# Substitutions in a nanobody directed at an Acetobacteraceae cupin

The target was a cupin from Acetobacteraceae.

Target sequence: MKIAYLYGNLAKHEPFTIRVMMPAHSVIAPHTHNLDEMLTIISGSLDHYTGPKMNPSEGLHMEAGGFVHLPVNMAHALKAGDSGAVLQVSGVGPFVMVYVDPKDDPQHK

Starting nanobody (VHH), numbered sequentially along the chain: QLQLVESGGGLVQAGGSMRLSCAASGTSFILVMGWHRQAPGKQRELVARIVAGYPFYDDSVKGRFTISRDNTKNTVYLQMNSLKVEDTAVYYCAARGMTVPGGKIIKTDYWGQGTQVTVSS

All structures and binding effects described here were predicted by computation, and none was measured.

## Round 1: F56Y

Examined in silico, F56Y in the binder's CDR2 made no clear difference to binding. Like the phenylalanine, the tyrosine lay against target D101 and P102, and it added a hydrogen bond to target K103. Elsewhere, binder M98 reached target P94. The new bond may have done little more than replace bonds to water. The starting design remained the parent sequence.

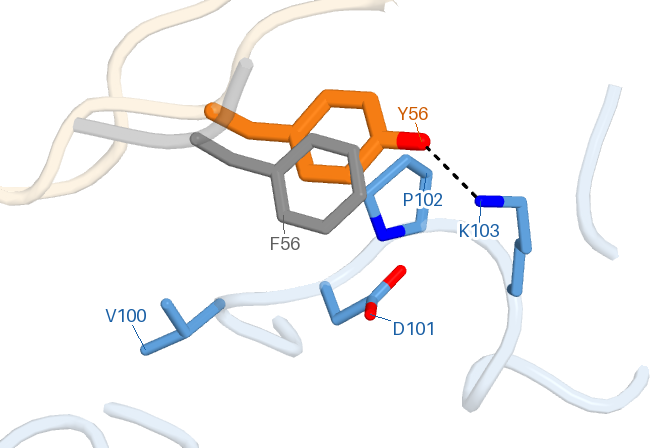
F56Y, with the old side chain in gray, the new one in orange, and target V100, D101, P102 and K103 in blue. The close-ups each come from a single predicted structure, whose polar contacts are dashed; the text goes by what most predictions agree on, which may be fewer bonds.

## Round 2: R49Y

In the R49Y variant, the predicted interaction with the target was greatly weakened. This CDR2 arginine had hydrogen-bonded to the backbone of target Y99 and rested on target P102. The tyrosine could not be placed reliably, so its contacts were unknown, although a rigid ring would plausibly fit poorly where a long, flexible donor had been. The substitution was discarded.

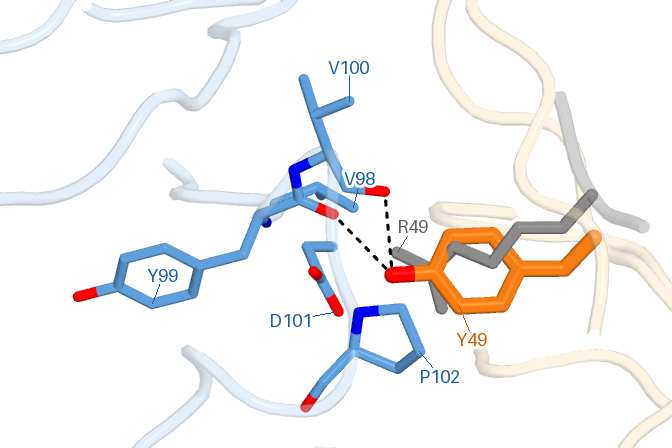
R49Y beside the target segment from V98 to P102.

## Round 3: F29E

Introducing F29E in CDR1 was predicted to raise binding. The phenylalanine had leaned on target N34, whereas the glutamate accepted a hydrogen bond from it, suggesting that this loop amide preferred a polar partner to an aromatic ring. Elsewhere, binder I105 gained contact with target V96, and binder R96 lost its salt bridge to target D105. The F29E variant became the parent sequence.

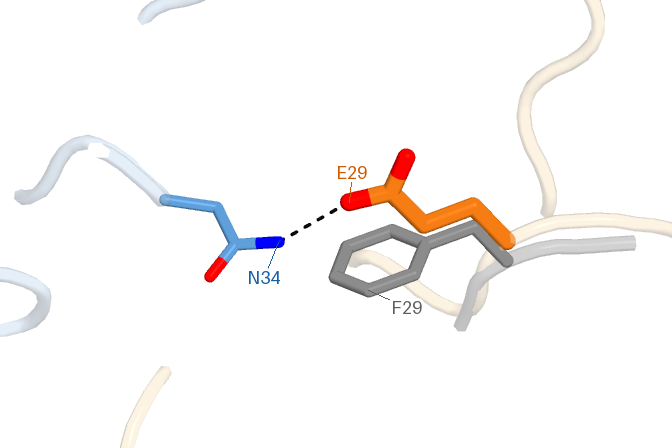
F29E shown with target N34.

## Round 4: L31D

With L31D in CDR1, the nanobody was modelled as binding far more loosely than the parent sequence. The leucine had made a hydrophobic contact with target V98, and no dependable position emerged for the aspartate. A likely difficulty was the cost of stripping water from a carboxylate beside a valine, which offers no polar partner in return. Leucine was retained.

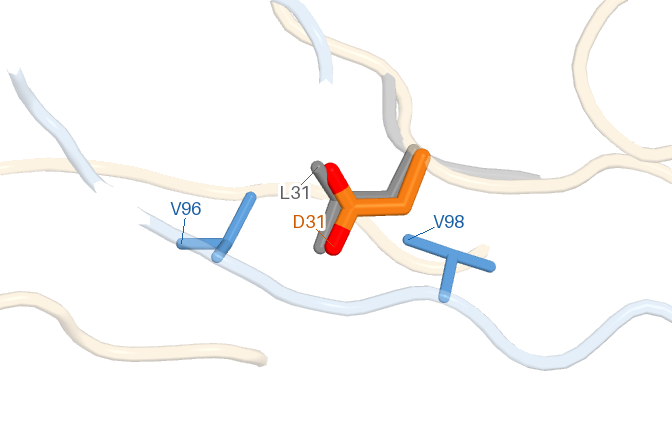
L31D near target V96 and V98.

## Round 5: F56V

The F56V variant's computed affinity for the target decreased. The binder's ring had covered target D101 and P102, while the valine touched target V100 instead. Hydrophobic character alone therefore seemed insufficient at this CDR2 position, probably because a short, branched side chain could not span the same surface. The parent sequence was unchanged.

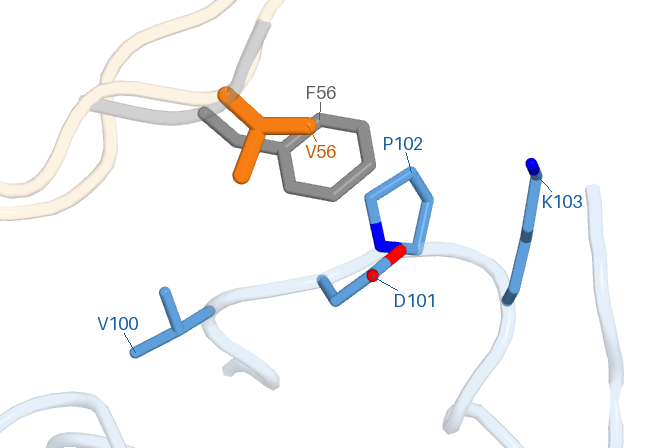
F56V alongside target V100, D101, P102 and K103.

## Round 6: Y54W

With Y54W in place in CDR2, the binder was expected to bind less well. The tyrosine had nestled among target T32, P52, M74, A75 and V100, hydrogen-bonding to the backbone of A75. The tryptophan kept target P52 and A75, added G51 and bonded to the backbone of N73 instead, but lost T32, M74 and V100. The larger indole apparently could not occupy the same niche, and tyrosine was kept.

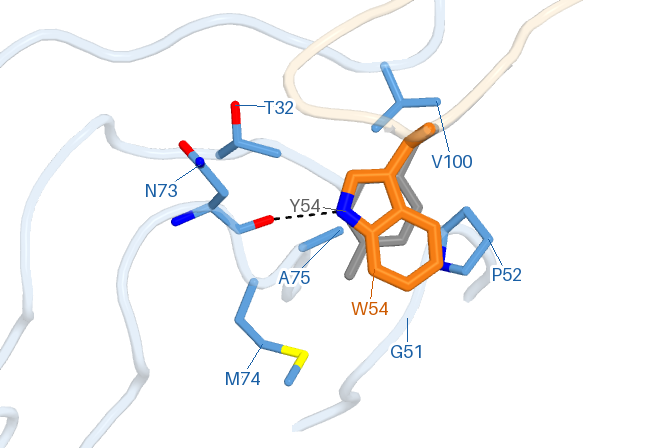
Y54W among target T32, G51, P52, N73, M74, A75 and V100.

## Round 7: V100I

When checked computationally, V100I in the binder's CDR3 looked neutral. The isoleucine preserved the valine's contact with target A11 and extended to target P94, while the salt bridge between binder R96 and target D105 returned. The contacts did not explain why these additions brought no benefit. The substitution was not carried forward.

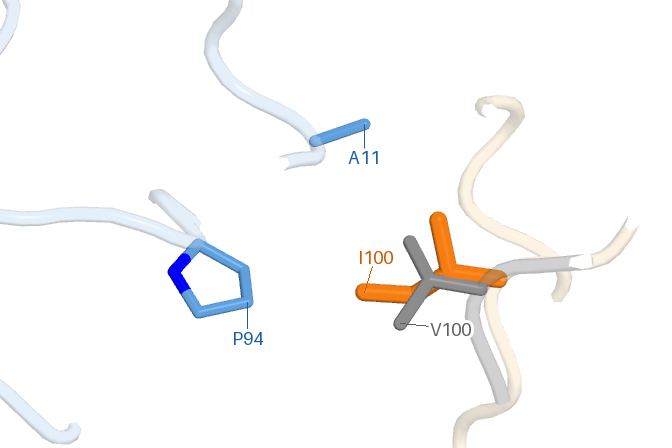
The binder's V100I substitution with target A11 and P94.

## Round 8: R49I

In the R49I variant, the modelled interaction was weakened. Both arginine and isoleucine lay against target P102, and the arginine's bond to target Y99 was absent from this parent's model, so no lost contact accounted for the result. Binder R96 even regained its salt bridge to target D105. The arginine's length or charge may have mattered, and it stayed in the parent sequence.

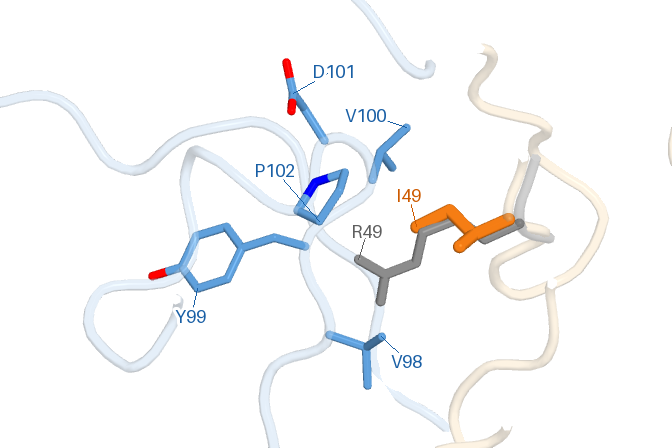
R49I next to target V98, Y99, V100, D101 and P102.

## Round 9: F56Q

Introducing F56Q lowered predicted binding. The glutamine still met target D101 but no longer covered P102, and nearby binder Y54 lost contact with target V100. Aromatic faces often stack favorably on proline, and a flexible amide was probably a poor replacement for that surface. The variant was set aside.

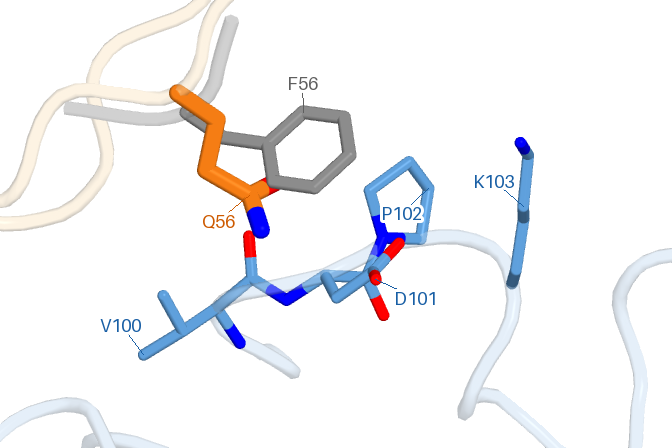
F56Q with the target stretch from V100 to K103.

## Round 10: E29Q

As for E29Q, the nanobody was predicted to bind about as tightly as the parent sequence. The glutamate's hydrogen bond to target N34 gave way to a glancing contact from the glutamine. This suggested that neither the bond nor the negative charge was essential, and that the gain in round 3 might have owed more to exchanging a ring for a flexible polar side chain. Glutamate was retained.

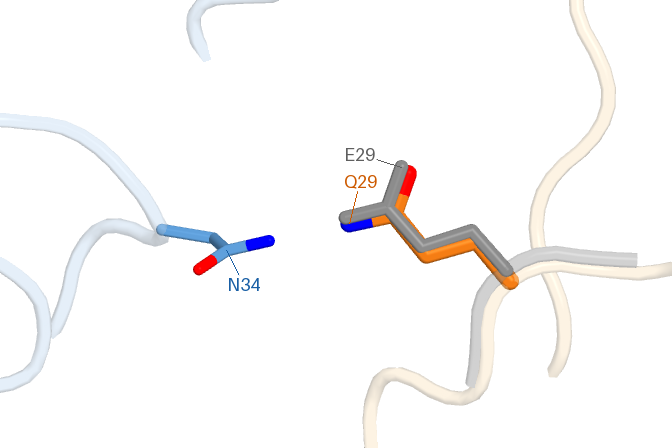
E29Q beside target N34.

## Round 11: E29Y

The E29Y variant's predicted affinity fell. The tyrosine rested against target N34 without the glutamate's hydrogen bond, much as the original phenylalanine had done. Both aromatic residues had now fared worse than glutamate, supporting the inference that a bulky ring was unsuited to this polar spot, even with a hydroxyl attached. The parent sequence kept E29.

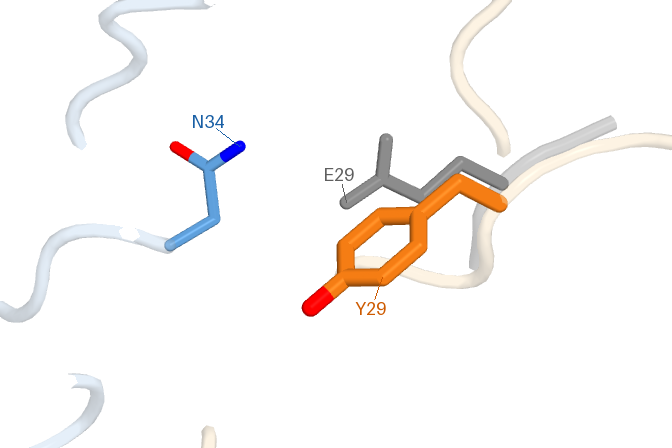
E29Y drawn together with target N34.

## Round 12: F56W

With F56W in place, the binder was expected to bind the target better. The tryptophan maintained the packing against target D101 and P102 and added a hydrogen bond to D101, while binder V100 gained contact with target P94. An indole combines a broad aromatic face with an NH donor, which plausibly suited adjacent proline and aspartate residues. F29E+F56W became the parent sequence.

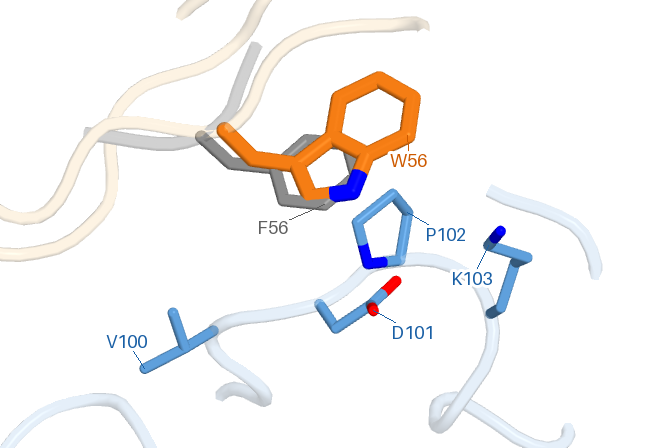
F56W shown with target V100, D101, P102 and K103.

## Round 13: W56R

Assessed in silico, W56R appeared to be a severe setback for binding. The tryptophan had bonded to target D101 and covered both it and P102, whereas the arginine's placement was too uncertain to assign contacts. Although arginine can pair with aspartate, any such attraction seemingly failed to make up for the missing aromatic face. The substitution was rejected.

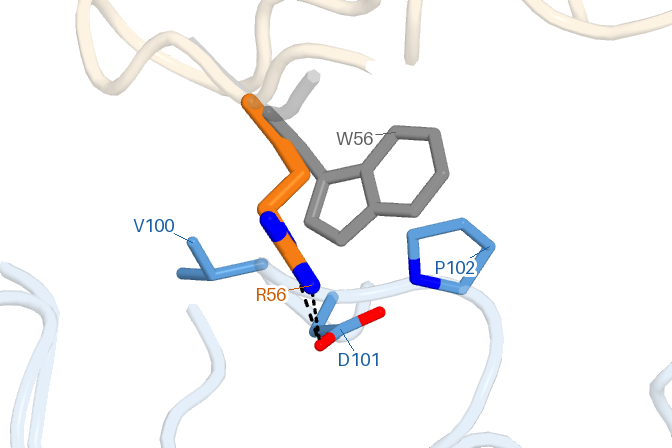
W56R near target V100, D101 and P102.

## Round 14: L31Y

In the L31Y variant, the computed interaction was much weaker. In this parent the leucine touched both target V96 and V98, but the tyrosine kept only V98, and binder V100 lost contact with target P94. The size of the decline hinted that the long, rigid ring fitted this hydrophobic patch poorly and perhaps disturbed CDR3 as well. Leucine remained in place.

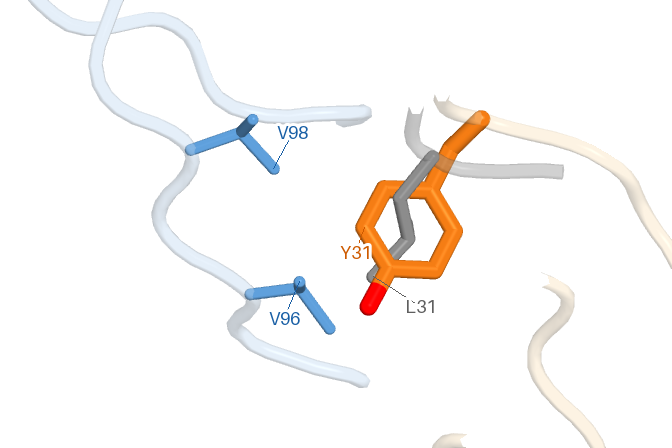
L31Y alongside target V96 and V98.

## Round 15: W56Y

Introducing W56Y was predicted to reduce binding. The tyrosine still lay on target D101 and P102, but its hydrogen bond went to target K103 rather than D101. This agreed with round 1, in which tyrosine had only matched phenylalanine. The tryptophan was kept, and its advantage could have come from the bond to D101, its larger surface or both.

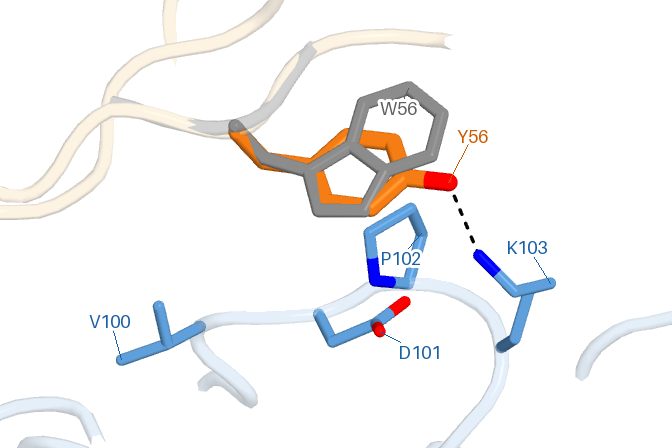
W56Y beside the target residues from V100 to K103.

## Round 16: R49V

With R49V, the nanobody was modelled as holding the target more loosely. The valine preserved contact with target P102, but its side chain could not reproduce the arginine's hydrogen bond to the backbone of target Y99. Binder V100 also parted from target P94. Together with R49I, this implied that touching the proline was only part of the arginine's contribution. The parent sequence stood.

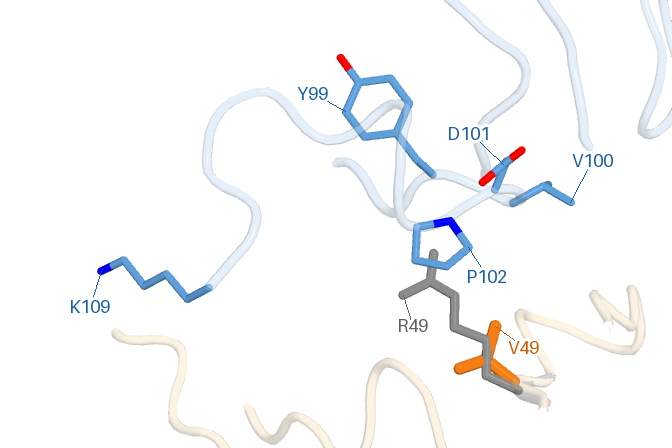
R49V with target Y99, V100, D101, P102 and K109.

## Round 17: R96Y

The R96Y variant's predicted affinity was maintained. This CDR3 arginine had formed a salt bridge with target D105, whereas the tyrosine made no persistent contact with the target. The bridge had come and gone in earlier rounds, consistent with a loosely held ion pair that contributed little. The substitution was not adopted.

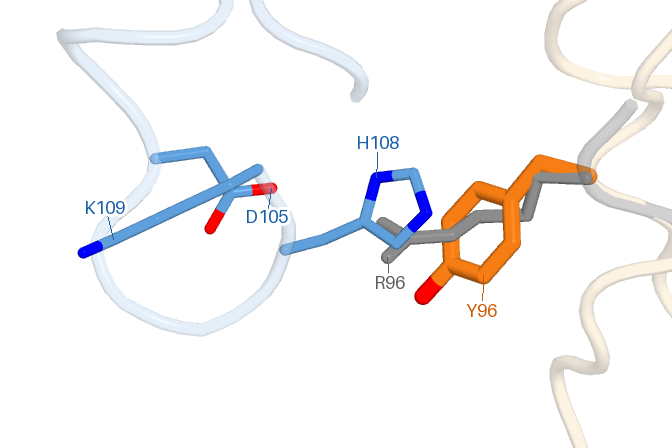
R96Y shown with target D105, H108 and K109.

## Round 18: L31Q

With L31Q in place, the binder was expected to bind worse. The glutamine retained the leucine's contact with target V98 but lost that with target V96. The penalty was smaller than for aspartate or tyrosine, perhaps because glutamine is neutral and flexible, yet its polar amide still seemed a poor match for the valines. Leucine was kept.

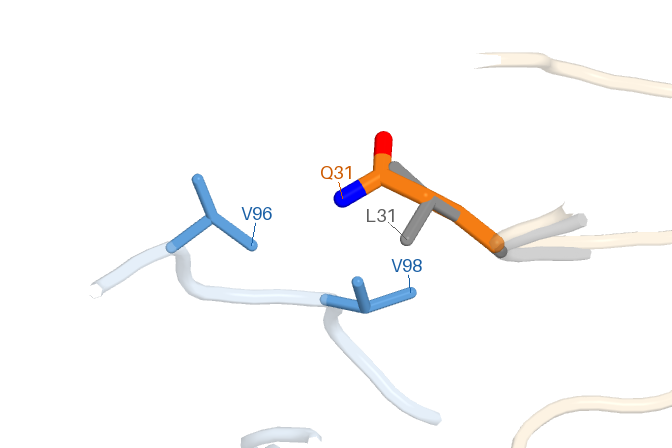
L31Q next to target V96 and V98.

## The final design: F29E+F56W

The best design overall carried F29E+F56W. It was predicted to bind far better than the starting nanobody, although confidence in its modelled interface was moderate.

Final sequence: QLQLVESGGGLVQAGGSMRLSCAASGTSEILVMGWHRQAPGKQRELVARIVAGYPWYDDSVKGRFTISRDNTKNTVYLQMNSLKVEDTAVYYCAARGMTVPGGKIIKTDYWGQGTQVTVSS

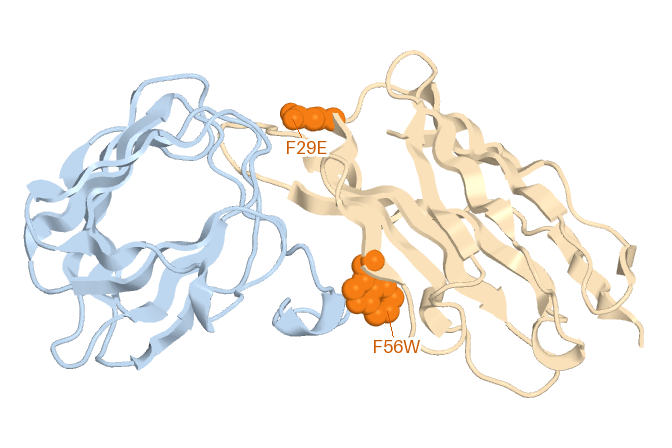
The whole final complex, with the target in pale blue, the binder in pale orange and the side chains introduced by F29E+F56W as orange spheres.

The predictions favored an interface carried largely by CDR2. At binder position 56 they preferred tryptophan, lying over target D101 and P102 and hydrogen-bonding to D101. Smaller aromatics came next, and valine, glutamine and especially arginine were residues to avoid. Binder position 49 favored arginine, which could reach the backbone of target Y99, over isoleucine, valine and particularly tyrosine. Binder position 54 favored tyrosine over tryptophan in the niche around target T32, P52 and A75, so enlarging a ring was no general remedy.

In CDR1, the predictions favored an aliphatic leucine at position 31 against target V96 and V98, penalizing glutamine and, more heavily, aspartate and tyrosine. Binder position 29, facing target N34, did best with a flexible polar residue, glutamate or glutamine, rather than an aromatic one. CDR3 positions 96 and 100 tolerated the one substitution tried at each. Binder L46, V51, A52, M98 and I105 also touched the target but were never varied. Overall, the predictions favored side chains that matched the local shape and polarity of the target, and an added contact did not by itself signal a better design.